# Designing a minibinder for a Zn-ribbon domain-containing OB-fold protein

The target was a Zn-ribbon domain-containing OB-fold protein.

Target sequence: MTAEFLHILHTMTLTWRYGTSWYFAEFMRALRDERRILGLRCPVCGWVYLPPRPVCGNCYAEMHDWVPVQDTGTVRAFTVVHIPIVDPATGVPRRTPYGMALIQLDGADTTLNHYLAENDPDRLHLGMRVRAVWREERTGTLADIVHFVDVRRDA

Starting binder: GLTVKEHIERALDFMNENFGYDFDADEVIDEGKEKYGLSEEEILLDAIFVIQLLAQFTGIDATFEFEDS

In silico complex, binder last:
Amino acid sequence: MTAEFLHILHTMTLTWRYGTSWYFAEFMRALRDERRILGLRCPVCGWVYLPPRPVCGNCYAEMHDWVPVQDTGTVRAFTVVHIPIVDPATGVPRRTPYGMALIQLDGADTTLNHYLAENDPDRLHLGMRVRAVWREERTGTLADIVHFVDVRRDA
Amino acid sequence: GLTVKEHIERALDFMNENFGYDFDADEVIDEGKEKYGLSEEEILLDAIFVIQLLAQFTGIDATFEFEDS
Repeated sequence: MTAEFLHILHTMTLTWRYGTSWYFAEFMRALRDERRILGLRCPVCGWVYLPPRPVCGNCYAEMHDWVPVQDTGTVRAFTVVHIPIVDPATGVPRRTPYGMALIQLDGADTTLNHYLAENDPDRLHLGMRVRAVWREERTGTLADIVHFVDVRRDA
Repeated sequence: GLTVKEHIERALDFMNENFGYDFDADEVIDEGKEKYGLSEEEILLDAIFVIQLLAQFTGIDATFEFEDS
């Protein structure tokens, strides 16, 4: 196992089980109607969870404090995926390979798993700065973001 | 514990059952190794990334642990 693989796997296990199974009307409305991303802040430790979850993983406190999170962030882990899927947002097969990352959005203490526009492993790096590209028609899920793009052209 | 291949099988079964795919684990592994030069660990990482993304997009509560801590 390479050091890069172990780092990615460790990052995945730290962010696994964050909540997308919960219906949050405020979160969904902000995404759909305003192209705004909201996280939930723990009243005890102050961690901001994005994706939001109802209970803090550190403190087990219920979280009710919605705070803004930016649509820019930093890549903390990435991979180039070779498994062909039908994109659930569009119903269209996604051409392999495609880039994916764990992205810490500015203002969040957790990471978001999402597509990258870039699929060339030589152009992907840890610490890479990215910005969301928003879908025109939105439903109130994180699929309202098409993918993230590199904000730096010659980084 | 499970082997890396057994984790891949579980991940692909999860995708088939919850998202309507029809992956065969031996075919996915053979293609990843032969066509892309991937190790089984890299194939597993791809599958875990996809599961997490699909769960986020559909709201399905997914739990798939490779390392417990």

All structures and binding effects here were computed, and none was measured.

## Design 1: L38F/L54M

Here's my read on L38F/L54M: probably a large loss in predicted affinity. Binder loop residue L38 had rested against target H82, and L54, in the binder's third helix, against target P88. The variant could not be placed reliably, so contacts could not explain the loss. I kept the starting binder as the working design.

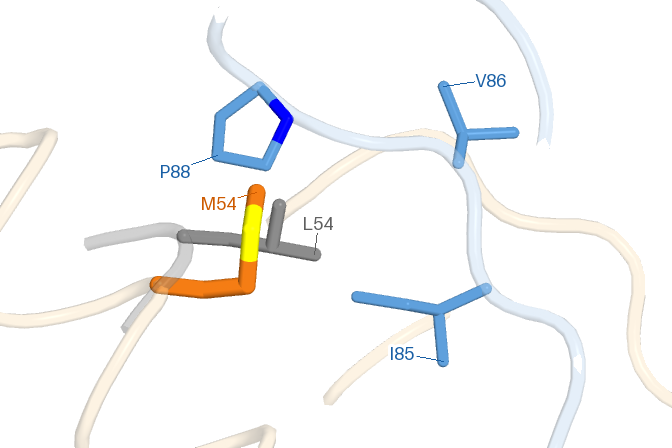
L54M near target I85, V86 and P88, with the old side chain gray, the new one orange and target residues blue. Each close-up shows one of several predicted models, with close polar atoms joined by dashes; the discussion ignores those that don't recur across predictions.

## Design 2: D46N/Q52E

As a result of D46N/Q52E, predicted affinity increased. In the third helix, binder N46 kept the aspartate's hydrogen bonds to target T79 and the H82 backbone, and added one to the V80 backbone. An amide can donate as well as accept hydrogen bonds, which may suit that strand edge. Binder E52 lost the glutamine's hydrogen bond to target N113 but reached target M12 and T15. Neither substitution was tested alone, and both entered the working design.

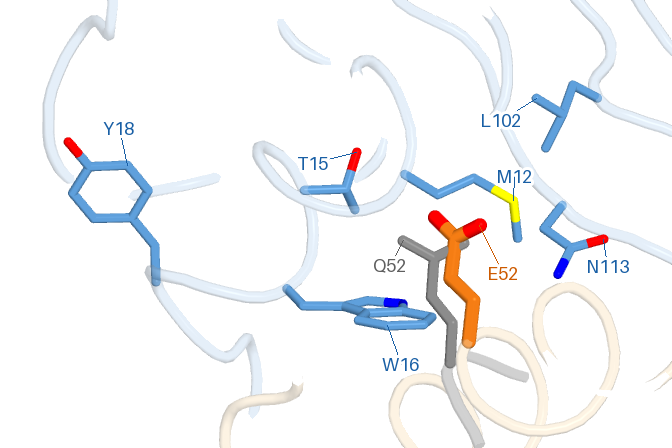
Q52E among target M12, T15, W16 and N113.

## Design 3: N46D/V50A

In the presence of N46D/V50A, predicted binding appeared greatly diminished, and I discarded the pair. No dependable complex emerged. The reversion removed the amide facing target V80, while alanine shortened binder V50, which had only grazed target V81, I85, Y98 and M100. The starting binder had docked with D46, so an underfilled hydrophobic patch may have contributed.

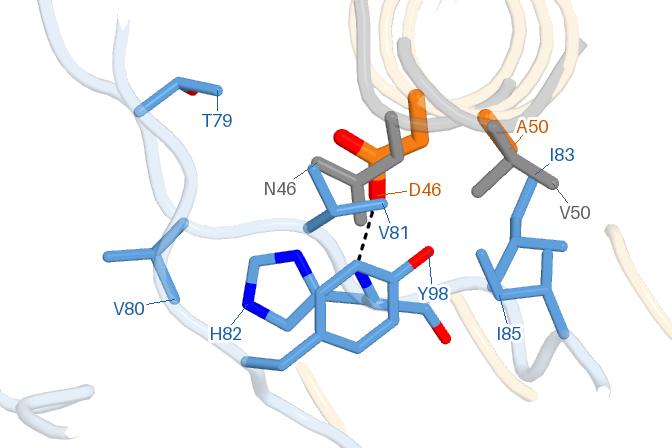
N46D/V50A beside target T79 through I83, I85 and Y98.

## Design 4: L45Y/D68E

Predicted affinity after L45Y/D68E was reduced, so neither was kept. Binder L45, in the third helix, had packed against target F5, I8 and T79. Tyrosine met target L6 and T79 instead, the binder shifted, and its I48 and F49 lost target M12. The ring may have fitted poorly there. Near the binder's tail, E68 only brushed target T11, where D68 had lacked a steady partner.

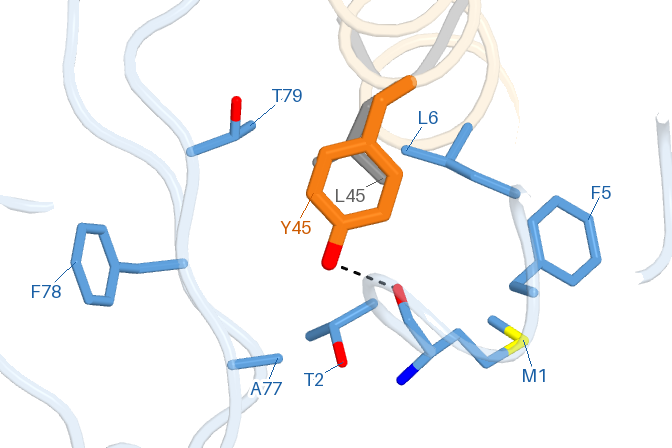
L45Y near target F5, L6 and T79.

## Design 5: L44D/L45E

Under L44D/L45E, the interface was predicted to become much weaker. Both binder leucines had lain against target F5. D44 found no lasting partner, and E45 scarcely reached target F78 and T79. The binder moved, and its Y21 lost a hydrogen bond to the target V86 backbone. Carboxylates are costly to bury against nonpolar surfaces, which plausibly explained the drop. The leucines stayed.

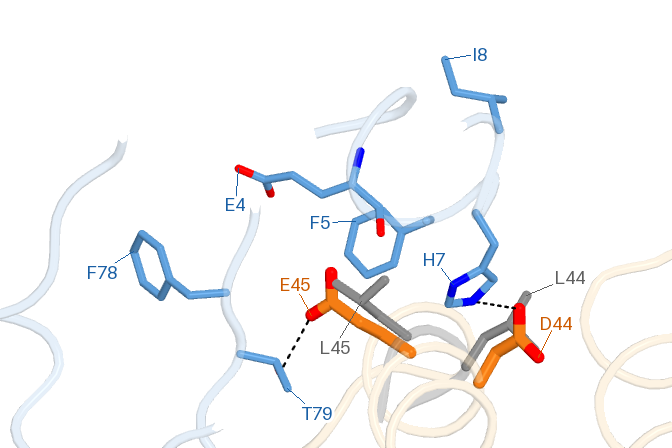
L44D/L45E near target F5, I8, F78 and T79.

## Design 6: Y21K/L45F

My read on Y21K/L45F was a probable steep loss in predicted affinity, and I dropped both. Binder loop residue Y21 had covered target I85 and hydrogen-bonded to the V86 backbone. Lysine put a charge there, while phenylalanine again put a ring at binder position 45. Without a credible docked structure, I could not tell which mattered more.

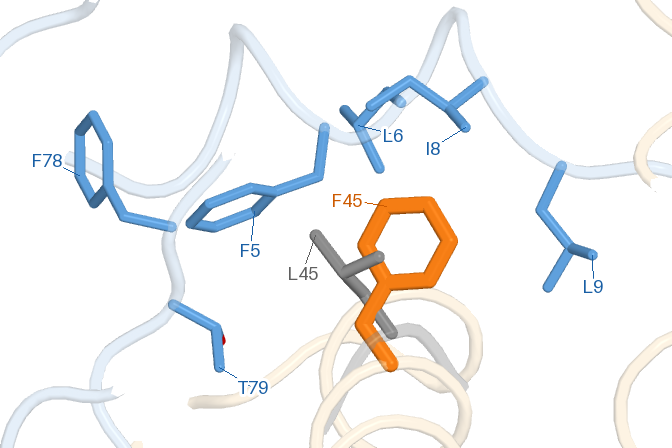
L45F near target F5, I8, F78 and T79.

## Design 7: G59S/F64Y

As a result of G59S/F64Y, predicted affinity held about level. In the binder's final loop, G59 had skimmed target T20 and S21, and F64 had leaned on target W16. Neither replacement maintained a target contact, suggesting that these interactions contributed little. The working design was unchanged.

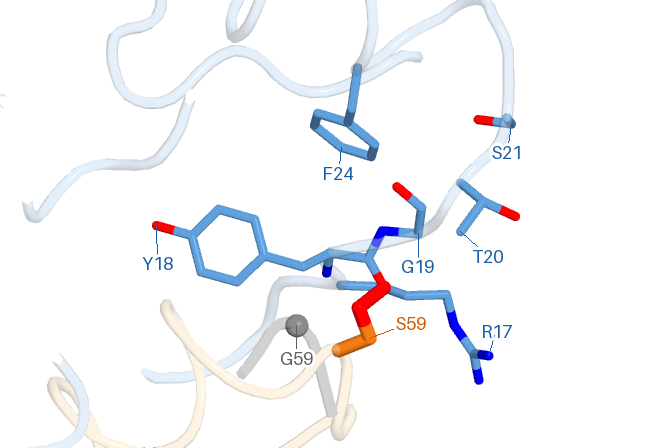
G59S near target T20 and S21.

## Design 8: F49L/E65W

In the presence of F49L/E65W, modelled binding appeared sharply diminished. Binder F49, in the third helix, had filled a site formed by target M12, A77, F78, T79, M100, A101 and L102. Leucine kept the backbone hydrogen bond to target N113 but packed only against target F5 and M100, and binder N46 lost its bonds to target T79 and V80. Binder W65 also traded a salt bridge with target R17 for contact with target T13. I suspected the underfilled site and kept neither.

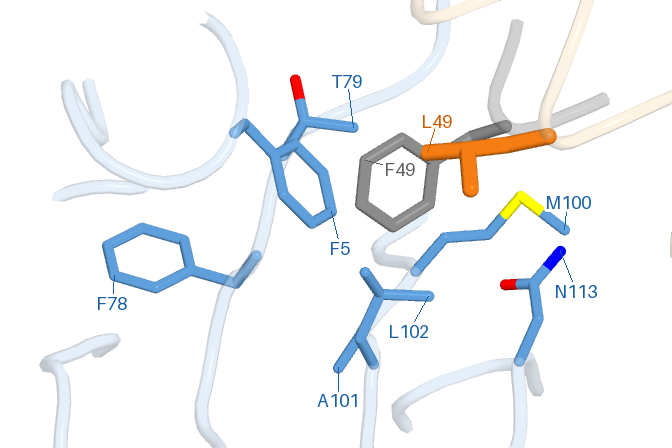
F49L beside target F5, F78, T79, M100 and L102.

## Design 9: L53Y/F64I

Predicted affinity after L53Y/F64I was essentially unchanged. Binder L53, in the third helix, had touched target M100 and Y115. Tyrosine added target N113 and H114, plus a hydrogen bond to target D87. Meanwhile, binder position 64 moved from target W16 to M12, and the binder shifted, its I48 and F49 losing M12. Gains and losses may have cancelled, and the pair was not adopted.

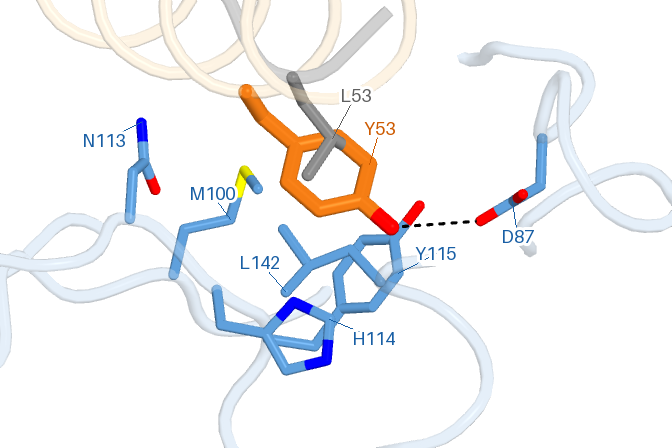
L53Y among target D87, M100, N113, H114 and Y115.

## Design 10: L38I/F49L

Under L38I/F49L, the interface was predicted to weaken greatly, and I set it aside. Binder I38 still touched target H82, as leucine had. Binder L49 retained its backbone hydrogen bond to target N113 but none of the ring's packing. With a second large drop involving F49L, I inferred that this site needed more bulk than leucine offered.

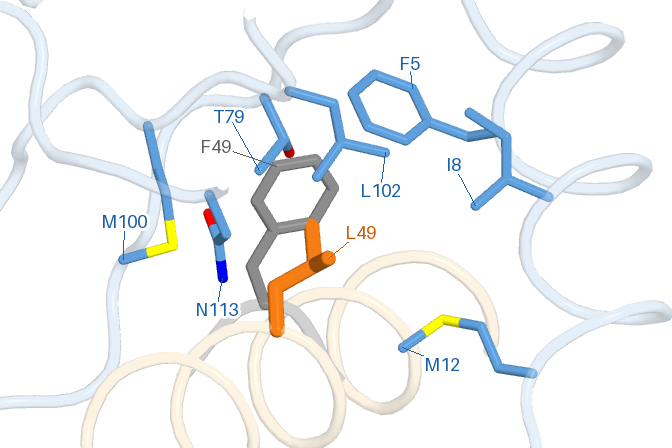
F49L near target M12, T79, M100, L102 and N113.

## Design 11: N46H/A55E

Here's my read on N46H/A55E: probably far lower predicted affinity. Histidine may have been too bulky for binder N46's hydrogen bonds along target T79 to H82. Glutamate added length and charge at binder A55, which had only just reached target T20. The binder's placement was too uncertain to test either explanation, and neither substitution was kept.

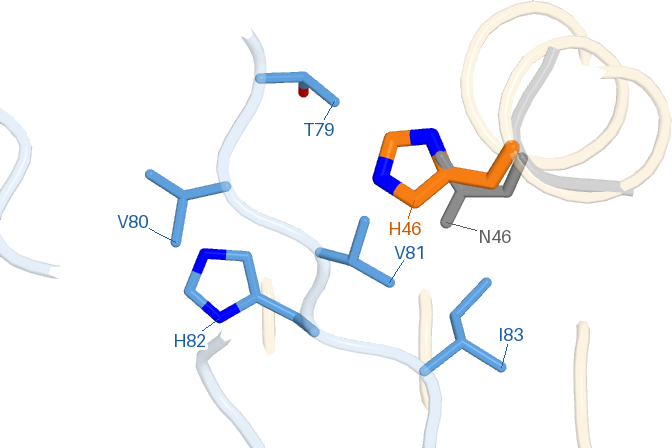
N46H alongside target T79 through I83.

## Design 12: V50L/L53Y

As a result of V50L/L53Y, predicted affinity rose. Where valine had made only glancing contact, binder L50 packed against target V81, I83, I85 and Y98. Binder Y53 again spread over target M100, N113, H114 and Y115. Elsewhere, binder V28 gained target I83 and binder Q56 gained target P51. Better filling of this largely hydrophobic surface was a likely reason. L53Y had been neutral alongside F64I, which hinted at a role for L50 without isolating it. This became the working design.

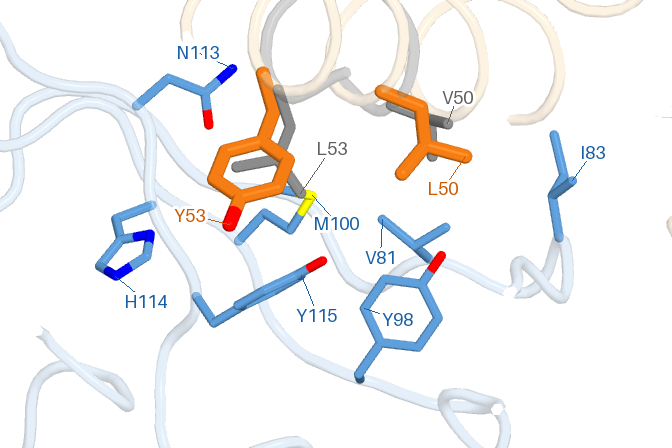
V50L/L53Y against target V81, I83, Y98, M100, N113 and Y115.

## Design 13: Y21F/Y53M

In the presence of Y21F/Y53M, predicted binding appeared diminished. Binder F21 stayed on target I85 but lost target V86, including the backbone hydrogen bond. Binder M53 kept target M100 and Y115 but lost N113 and H114. Each substitution removed a hydroxyl and some contact, so either could have been responsible. Both tyrosines stayed.

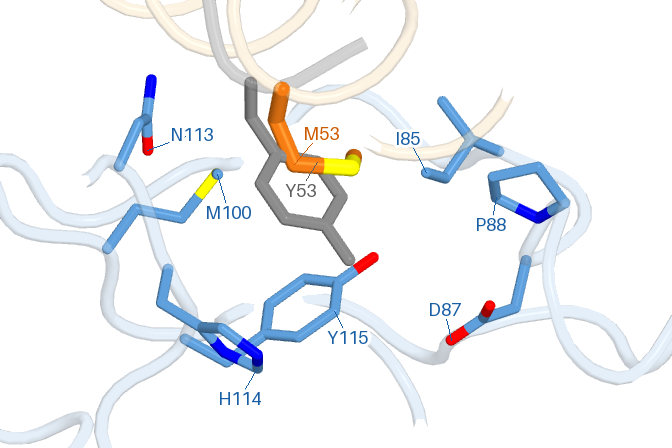
Y53M near target M100, N113, H114 and Y115.

## Design 14: L50N/L54F

Predicted affinity after L50N/L54F was greatly reduced, and I rejected the pair. Binder N50 hydrogen-bonded to target Y98 and the I83 backbone, but of the leucine's packing it kept only target I85. Binder F54 added target I85 to its P88 contact, while binder F23 and N46 lost target I83. The new hydrogen bonds apparently did not repay the lost nonpolar packing, though the larger F54 may also have hurt.

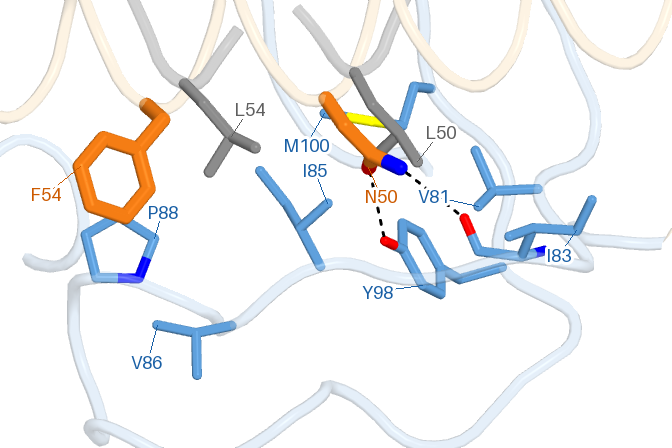
L50N/L54F near target V81, I83, I85, P88 and Y98.

## Design 15: F49Y/E52I

Under F49Y/E52I, the interface was predicted to be neither stronger nor weaker. Binder Y49 kept most of the phenylalanine's packing and added a hydrogen bond to the target F78 backbone. Binder I52 merely touched target N113, whereas glutamate in the working design had hydrogen-bonded to it and contacted target M12 and W16. The binder also shifted. Another aromatic seemed tolerated at position 49, but nothing was carried forward.

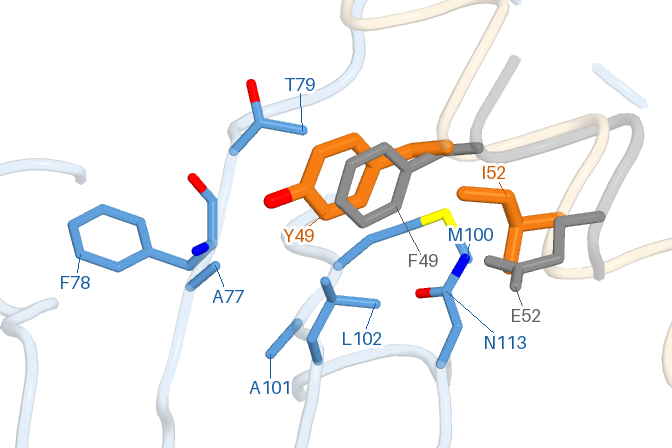
F49Y/E52I near target F78, T79, M100, L102 and N113.

## Design 16: Y21Q/F49W

My read on Y21Q/F49W was a probable gain in predicted affinity. Binder W49 packed against target A77 to T79, M100 to L102 and N113, adding a hydrogen bond to N113 beyond the existing backbone one. A larger ring with an NH donor plausibly suited this site. Binder Q21 preserved the tyrosine's contacts with target I85 and V86, hydrogen bond included.

The binder shifted, with its L12 gaining target I83 and its Y36 bonding to target T96, while its N46 and L45 lost target T79. The credit could not be divided, and both substitutions joined the working design.

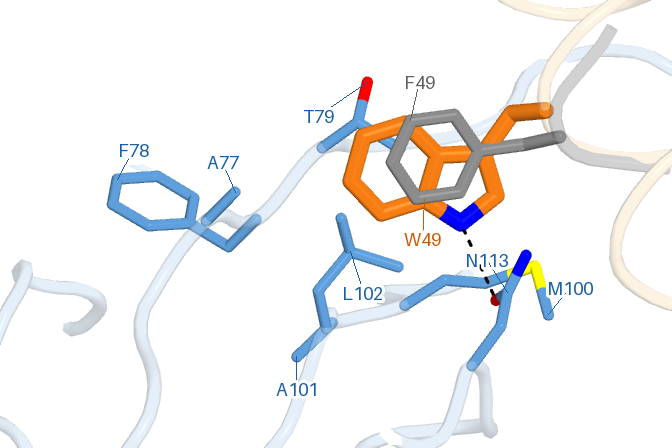
F49W among target A77, F78, T79, M100, L102 and N113.

## Design 17: N46D/L50E

As a result of N46D/L50E, predicted affinity decreased. Binder D46 bonded to the target H82 and I83 backbone but lost V80. Binder E50 bonded to target Y98 and the I85 backbone but gave up packing on V81 and I83. The binder moved, and its L12 and F23 also lost target I83. Placing carboxylates by this hydrophobic stretch probably cost more than the new bonds returned, so I kept neither.

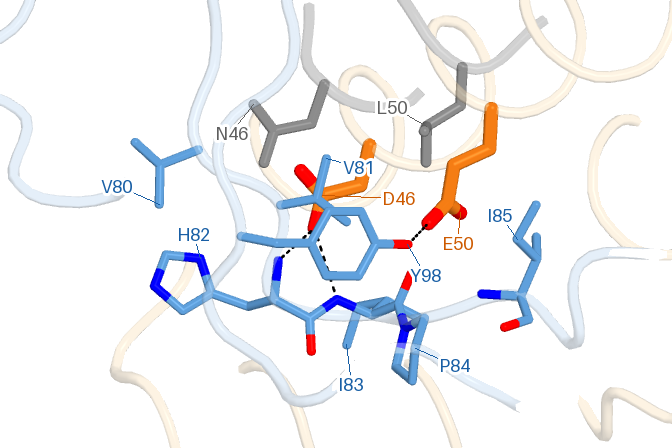
N46D/L50E beside target V80 through I85 and Y98.

## The final design and what the target wants

Design 16 was the best overall, with a confidently modelled interface and far better predicted binding than the start. It carried Y21Q/D46N/F49W/V50L/Q52E/L53Y.

Final binder: GLTVKEHIERALDFMNENFGQDFDADEVIDEGKEKYGLSEEEILLNAIWLIEYLAQFTGIDATFEFEDS

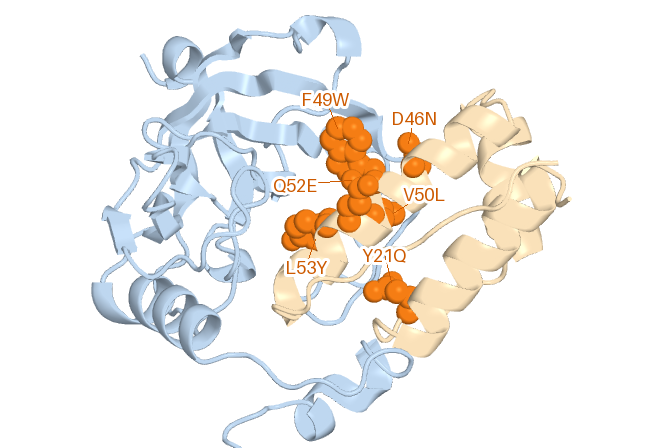
The whole final complex, with the target pale blue, the binder pale orange and side chains that differ from the start as orange spheres.

The predictions favored an interface built on the binder's third helix, although every substitution was tested in a pair. Binder position 49 wanted a large aromatic against target F78, T79, M100 and L102, with tryptophan in the best design. Position 50 favored leucine against target V81, I83, I85 and Y98. Position 46 favored asparagine, bonding to the target V80 and H82 backbone, and position 53 suited tyrosine over target M100 and N113 to Y115.

Around that core, binder position 21 did well with glutamine or tyrosine, both able to bond to the target V86 backbone. Binder F23 covered target I83 to I85, Q56 bonded to the target N113 backbone, and L54 and F57 lay against target P88. Binder E52 had no steady contact in the final model, so its value remained uncertain.

The predictions argued against leucine at binder position 49, small or polar residues at 50, aspartate or histidine at 46, acids at 44 and 45, and aromatics at 45. Extra hydrogen bonds did not rescue designs that gave up hydrophobic packing around target V81 and I83.